Target, the twitching motility protein PilI from Phormidesmis (possibly a single domain of it): MGEAYLKFQLASRVPAVFAAKSVEEATILPTSQVTAIPNMPPCMLGLVNRRNRVIWMAHLVRLLGMPVPDRPTQQYSMVIVKAGSSLGLMVDSIDGIIHLGADDLQPPPPQVNPILVPYLRGCATQDNQILLVLDAEAILQSSVFQS

Starting design, a 94-residue minibinder: MSKKMEKIKDVYEKYDNPEKLINLKFFARGIAEIYGVDKKTGDKILKEAKKYYKGPDADKEIITIIVLVAENGGKVDKSIFRKYKFKPYYKKKR

The two are predicted to dock like this:
């Protein structure tokens, strides 16, 4: 029996996961609930109040340095991760819980863009696609947040 | 997170929390302090922000404007609103 992971799409057909123990919440919220704060790091969408707690929310694809598809929407899919502090991450869509054993994780193969490697715990294979196993702590400690 | 980001979040959380009860005036003062603008400029920032925005979610827009003006040394300049108009939310309800 493997460990639980939250699976989601970073972008169309780009599946990724976080260890479920690193995930505080996964939800959909209206874009109007996010308060934009200008001249923050480019990946920042703004501040959001969730259950009387305010967190920063970031565009995950942009944080990772990946190409950003232009998809206007009235709602965000958000994954809140915690490693010390909390961060809301906008994703393309939320899939659900899957289970991966330690033997399912492998080093990122050469096809994975090297810019992603600092943010990965590893990769897995699902349905002949590479599954990105993201590291919530590495994301929260990203240099993109330093001024 | 940078120190500035944490300070902005903390001031916003006090404003957006009914039990901590600060209003837009004290939010503007807190933001002014973060950006090194004198204490009375926060009151002026709020007053000026209210003149320029009357959108459907006025409180959130005014918060964004307060930060923009504070970042501009407390000076209102119509050109600074160019970034403001490119916001992450949309009007809905058709």
């Amino acid at each position: 029996m493997g460990e639980a992971y939250l699976k989601f799409q970073l972008a169309s057909r780009v599946p990724a996961v976080f260890a479920a123990k690193s995930v505080e919440e996964a939800t959909i919220l209206p874009t109007s609930q996010v308060t934009a704060i200008p001249n923050m790091p480019p990946c920042m969408l703004g501040l959001v109040n969730r259950r009387n707690r305010v967190i920063w929310m970031a565009h995950l694809v942009r944080l990772l340095g990946m190409p950003v598809p232009d998809r206007p929407t009235q709602q965000y899919s958000m994954v809140i991760v915690k490693a010390g502090s909390s961060l809301g991450l906008m994703v393309d869509s939320i899939d659900g819980i899957i289970h991966l054993g330690a033997d399912d994780l492998q080093p990122p193969p050469p096809q994975v863009n090297p810019i992603l490697v600092p943010y990965l715990r590893g990769c897995a294979t699902q349905d002949n696609q590479i599954l990105l196993v993201l590291d919530a702590e590495a994301i929260l400690q990203s240099s993109v947040f330093q001024s | 997170m940078s120190k500035k980001m944490e300070k902005i979040k903390d001031v916003y959380e006090k404003y957006d929390n009914p039990e901590k009860l600060i209003n837009l005036k004290f939010f503007a003062r807190g933001i002014a302090e973060i950006y090194g603008v004198d204490k009375k400029t926060g009151d002026k920032i709020l007053k000026e922000a209210k003149k320029y925005y009357k959108g459907p979610d006025a409180d959130k827009e005014i918060i964004t404007i307060i930060v923009l003006v504070a970042e501009n040394g407390g000076k209102v300049d119509k050109s600074i609103f160019r970034k403001y108009k490119f916001k992450p939310y949309y009007k809905k309800k058709r």

The target site includes a loop stretch from Val34 to Pro41, strand residues such as Leu47, Asn49, Val54, Trp56 and Leu87, and helical Phe145. The binder's N-terminus and first helix run across it, with Met1, Met5, Ile8 and Lys9 all against target Trp56 and Tyr12 against target Thr35, Leu47 and Val54. Its fourth helix follows the target loop from Thr35 to Asn39. All structures and binding outcomes here come from computation, and none has been measured.

The first variant combines Lys4Tyr and Met5Lys in the first helix and ranks far worse than the starting design. Binder Lys4 has no steady contact, whereas Met5 lies against target Pro41, Met44 and Trp56. The variant finds no reliable placement on the target. A charge in that hydrophobic patch is the likely cause, though the two swaps are not separated.

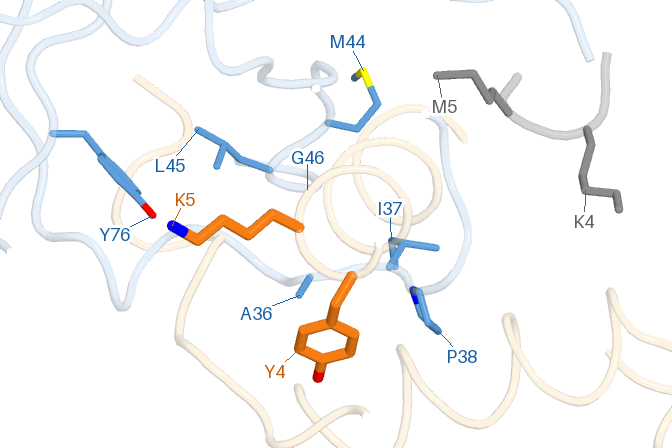
Met5Lys and Lys4Tyr laid onto the earlier design's pose near target Ile37, Pro38 and Met44, with old side chains gray, new ones orange and target residues blue. These views use one predicted model apiece and draw its polar contacts as dashes; the description keeps to bonds found in a majority of the models.

Asp16Ala, at the end of the first helix, is predicted to improve binding. The aspartate hydrogen-bonds to target Asn49. Alanine gives up that contact, and binder Asn17 bonds to Asn49 instead, while binder Lys60 moves its hydrogen bond from target Thr35 to the backbone of Ser32. The smaller residue may let the neighbouring loop settle more comfortably. This variant becomes the parent sequence.

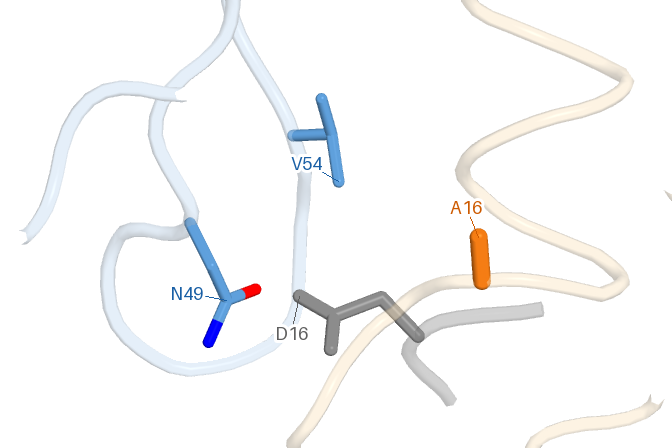
Asp16Ala with target Asn49 and Val54.

Glu13Phe together with Glu19Met comes out behind in the prediction. Binder Glu13 hydrogen-bonds to the backbone of target Val54, while phenylalanine can only rest against Arg53 and Val54. Binder Glu19 bonds to target Asn49, but methionine merely grazes Arg51, and the Asn17 bond to Asn49 goes too. This edge seems to prefer polar partners, and the parent sequence stays.

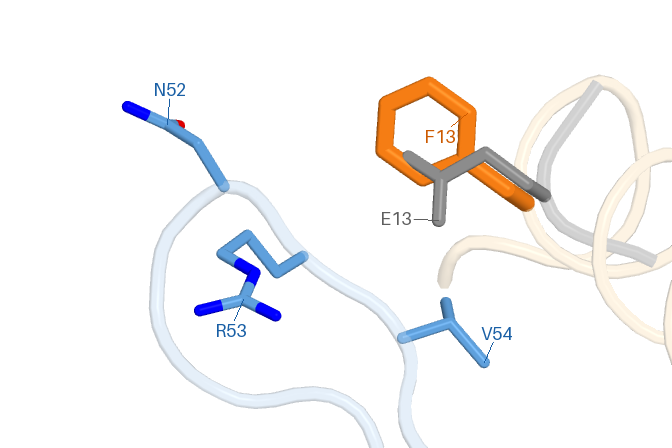
Glu13Phe with target Asn52, Arg53 and Val54.

In the fourth helix, Ile63Val with Leu68Glu ranks better and is carried forward as the parent sequence. Valine keeps the isoleucine's contact with target Thr35. Binder Leu68 lies on target Pro38, whereas glutamate only brushes Pro38 and Asn39, and binder Thr64 and Tyr84 now pack against target Ala36. Less hydrophobic bulk may let the binder sit closer to this loop, but neither swap can take the credit alone.

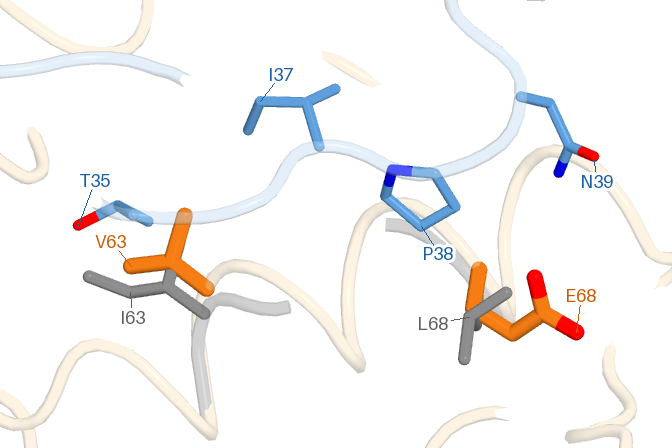
Ile63Val and Leu68Glu with target Thr35, Ile37, Pro38 and Asn39.

Lys85Ser, in a binder loop, is predicted to diminish binding and is dropped. Neither lysine nor serine touches the target steadily, but neighbouring binder Tyr84 loses its contact with target Ala36. Any effect is probably indirect, through the positioning of that tyrosine.

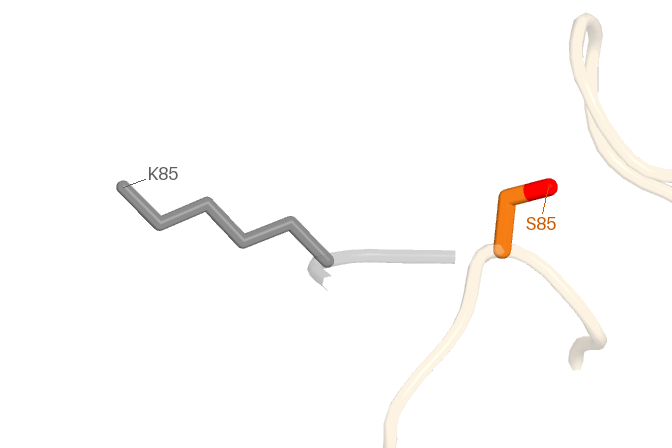
Lys85Ser, with the old binder laid onto the new pose and no target residue near enough to draw.

With Asn17Asp, predicted binding is essentially unchanged, so the parent sequence is kept. Like asparagine, aspartate at this loop position hydrogen-bonds to target Asn49, and it also packs against it. Binder Glu19 loses its own bond to Asn49, while Lys60 gains one to target Thr35. The target's amide appears content with either a neutral or an acidic partner.

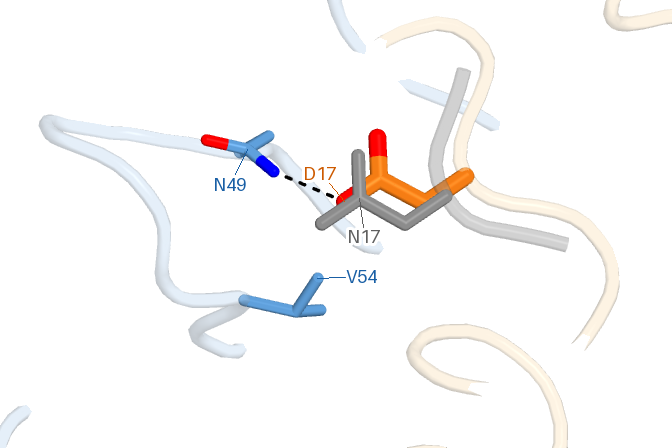
Asn17Asp with target Asn49 and Val54.

Met1Arg is predicted to impair binding severely and is discarded. The binder's first methionine nestles among target Trp56, Leu87 and Phe145, and with arginine there the complex has no dependable pose. Both side chains are long and flexible, so the likely trouble is the charged guanidinium group in a nonpolar pocket.

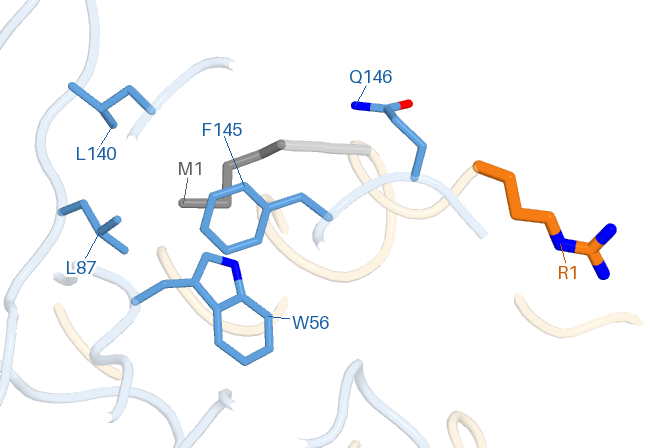
Met1Arg laid onto the earlier design's pose, with target Trp56, Leu87, Leu140 and Phe145.

Ile8Trp, in the first helix, falls far behind the parent sequence in the prediction. Tryptophan touches the same target residues as isoleucine: Ile37, Met40 and Trp56. Around it, however, binder Met5 loses target Pro41, Lys9 loses target Leu47, and Glu19 loses its bond to target Asn49. The large ring probably props the helix away from the surface.

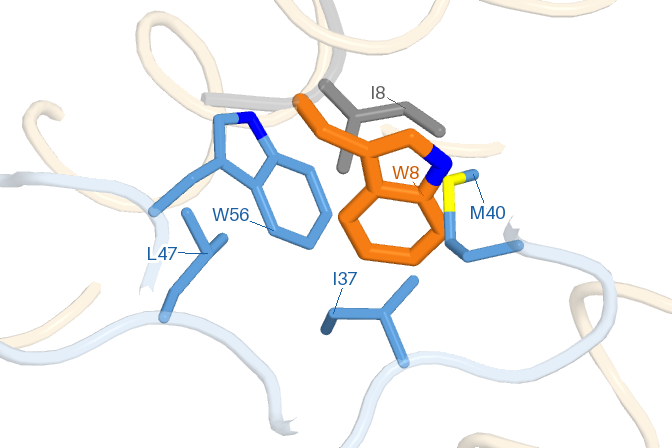
Ile8Trp with target Ile37, Met40, Leu47 and Trp56.

Pairing Lys9Leu with Val67Ile ranks much worse, and neither swap is kept. Leucine retains the contacts of binder Lys9 with target Leu47, Val54 and Trp56 and adds Ile55. Isoleucine, like the valine, sits on target Ile37 and Pro38. Yet binder Ile8 comes off Ile37, and the Glu19 bond to target Asn49 is lost. Added branching at either position might disturb the fit.

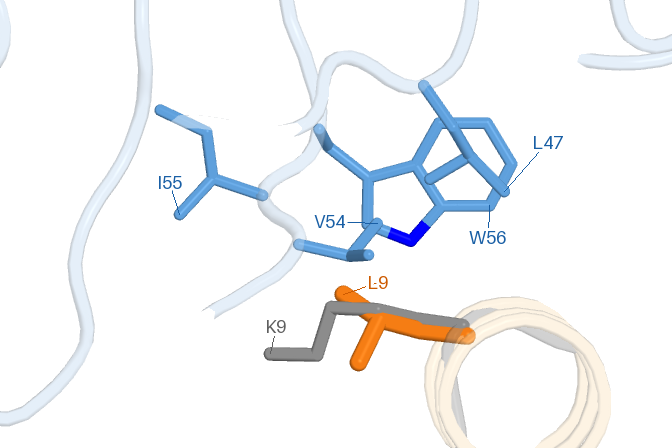
Lys9Leu with target Leu47, Val54, Ile55 and Trp56.

Asn17Asp with Lys60Pro ranks level with the parent sequence, which stays in place. The aspartate again bonds to target Asn49 as Glu19 lets go. In the fourth helix, proline gives up the lysine's hydrogen bonds to the backbone of target Ser32 and Val34 but still touches Thr35, and binder Ile80 reaches target Pro38. Since Asn17Asp alone is neutral, those lysine bonds seem dispensable.

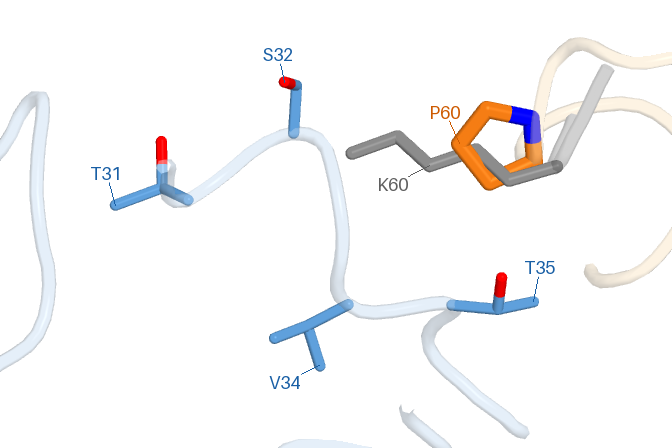
Lys60Pro with target Thr31, Ser32, Val34 and Thr35.

The prediction puts Lys20Ala behind, and it is set aside. This binder loop lysine only skims target Asn52, and alanine makes no steady contact. So light a touch does not readily explain the result.

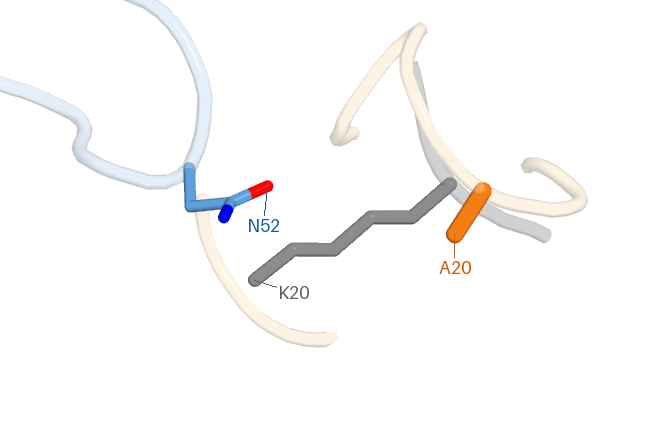
Lys20Ala with target Asn52.

Ile8Asn ranks far below the parent sequence. Asparagine puts a polar amide where the binder's isoleucine meets target Ile37, Met40 and Trp56, and no convincing pose emerges. Taken with the tryptophan variant, this suggests that the position needs both hydrophobicity and moderate size.

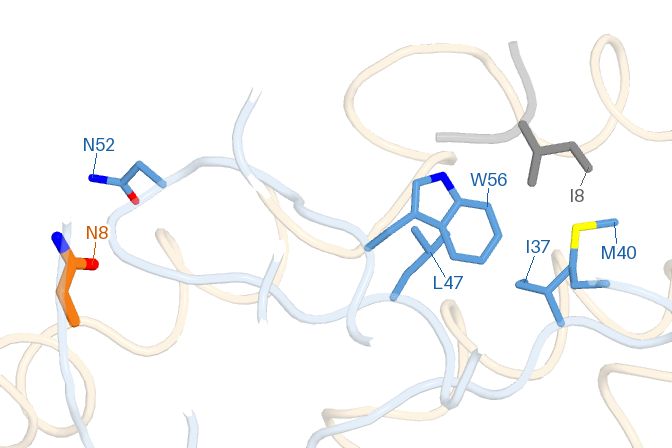
Ile8Asn laid onto the earlier design's pose, with target Ile37, Met40, Leu47 and Trp56.

Lys9Met is predicted to impair binding and is not retained. Methionine covers target Leu47, Val54 and Trp56 as lysine does, and adds Ile55. Elsewhere, binder Glu68 settles on target Pro38 while Tyr84 leaves target Ala36. Methionine is unbranched, so branching cannot be the whole story here. Lysine may suit because its aliphatic stem can pack while its charged tip stays solvated.

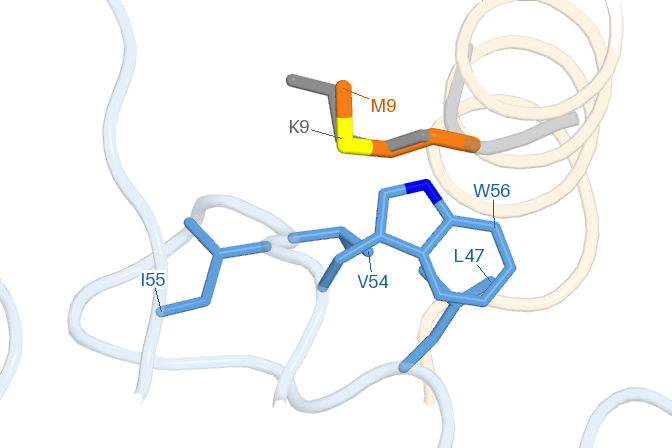
Lys9Met with target Leu47, Val54, Ile55 and Trp56.

A variant carrying Glu19Lys and Val69Phe ranks worse, leaving the parent sequence as it is. Lysine still lies against target Asn49 but lacks the glutamate's hydrogen bond. Binder position 69 has no steady target contact with either side chain, although nearby Thr64 stops packing on target Ala36. The lost bond or a shift in the fourth helix could be responsible.

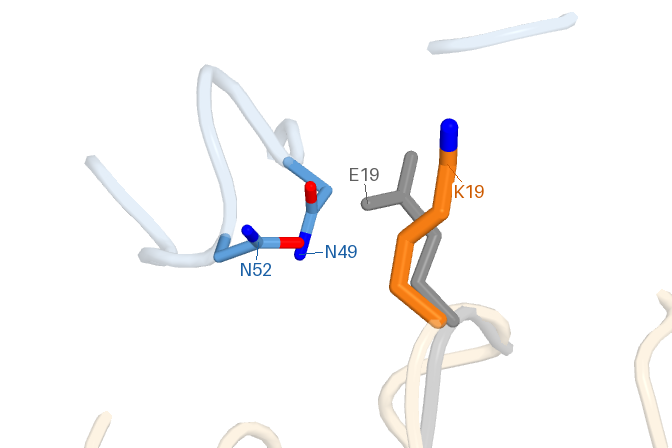
Glu19Lys with target Asn49 and Asn52.

Lys9Ala plus Glu68Asp is predicted to diminish binding, and both are dropped. Alanine reaches only target Trp56, abandoning Leu47 and Val54, while the aspartate packs on target Pro38. Binder Ile8 also loses target Ile37, Thr64 its packing on Ala36, and Glu71 its bond to Asn39. Both helices appear to loosen, and either swap may contribute.

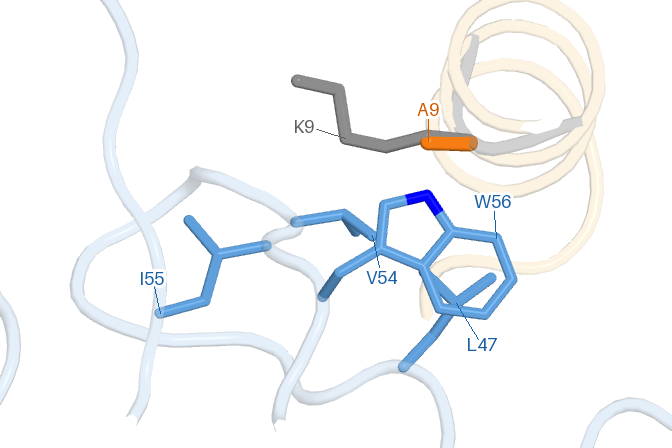
Lys9Ala with target Leu47, Val54, Ile55 and Trp56.

On its own, Val67Ile comes out behind in the prediction, so valine stays. Both side chains rest on target Ile37 and Pro38. Binder Tyr84 gains a hydrogen bond to the Ile37 backbone, and Glu19 trades its bond to target Asn49 for contact with Asn52. The extra carbon may nudge the binder out of register. The setback is milder than with Lys9Leu alongside, suggesting that the leucine carries its own cost.

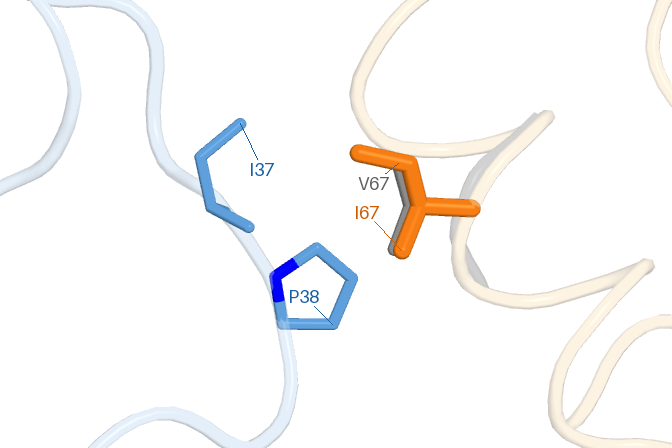
Val67Ile with target Ile37 and Pro38.

Met5Ile ranks worse than the parent sequence. Isoleucine keeps target Pro41 and the backbone hydrogen bond to Trp56, but no longer reaches Met44. Binder Met1 also loses target Leu87, and Ile8 loses target Ile37. A shorter, β-branched side chain apparently fills this spot less well, though unlike the variant with lysine here, it still docks.

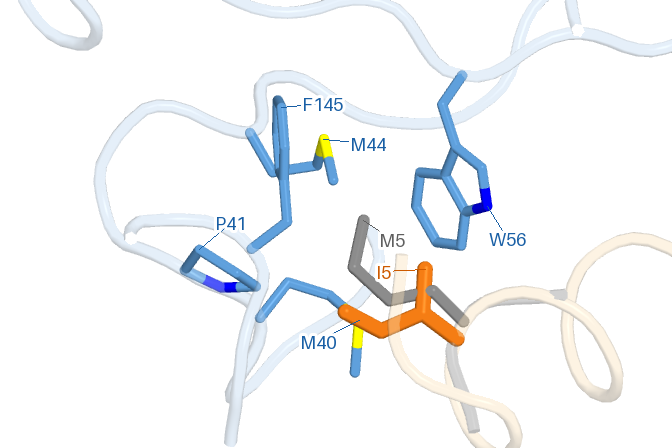
Met5Ile with target Met40, Pro41, Met44, Trp56 and Phe145.

Ser2Asn with Lys9Phe is predicted to impair binding and is not adopted. Binder Ser2 barely reaches target Phe145 and Gln146, whereas asparagine forms a main-chain hydrogen bond with Phe145. Phenylalanine keeps target Val54 and Trp56 and adds Ile55, but loses Leu47, and the Glu19 bond to target Asn49 disappears. The result fits a preference for lysine at position 9, without isolating it.

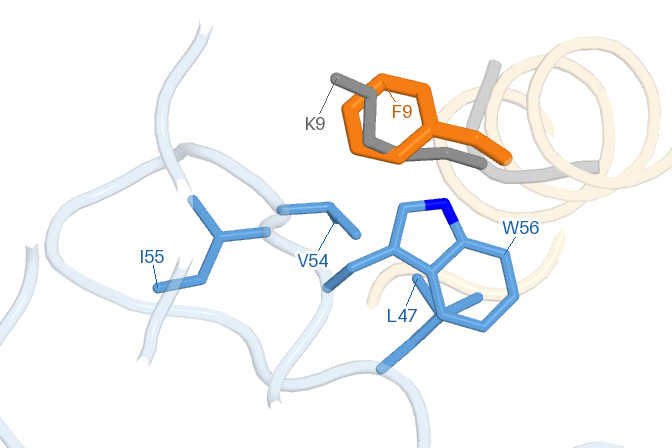
Lys9Phe with target Leu47, Val54, Ile55 and Trp56.

The best design carries Asp16Ala, Ile63Val and Leu68Glu, ranks far better than the start, and has a confidently predicted interface: MSKKMEKIKDVYEKYANPEKLINLKFFARGIAEIYGVDKKTGDKILKEAKKYYKGPDADKEIVTIIVEVAENGGKVDKSIFRKYKFKPYYKKKR

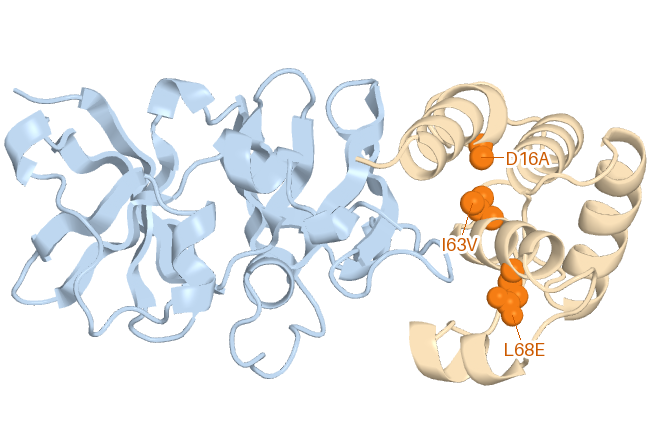
The final complex, with the target pale blue, the binder pale orange and side chains that differ from the start as orange spheres.

Above all, the predictions favor well-fitted hydrophobic side chains around target Trp56. That means methionine at binder position 1 against target Leu87 and Phe145, methionine at 5 reaching Pro41 and Met44, and isoleucine at 8 against Ile37 and Met40. Charged or polar residues at these positions are best avoided, as are a large ring at 8 and β-branching at 5. Over target Leu47 and Val54, beside binder Tyr12, they favor the long lysine at 9, since every variant with a nonpolar replacement falls behind.

Near target Asn49, the predictions favor alanine at binder position 16, asparagine or aspartate at 17, and keeping Glu13, Glu19 and Lys20. Along the target loop from Thr35 to Asn39, they favor compact valine at 67 and the pairing of Val63 with Glu68, with binder Thr64 and Tyr84 against target Ala36 and Glu71 bonded to Asn39. Binder position 60 appears tolerant, while Lys85 is worth keeping despite its lack of steady contact. Throughout, preserving the close fit of both helices appears to matter more than adding hydrophobic bulk.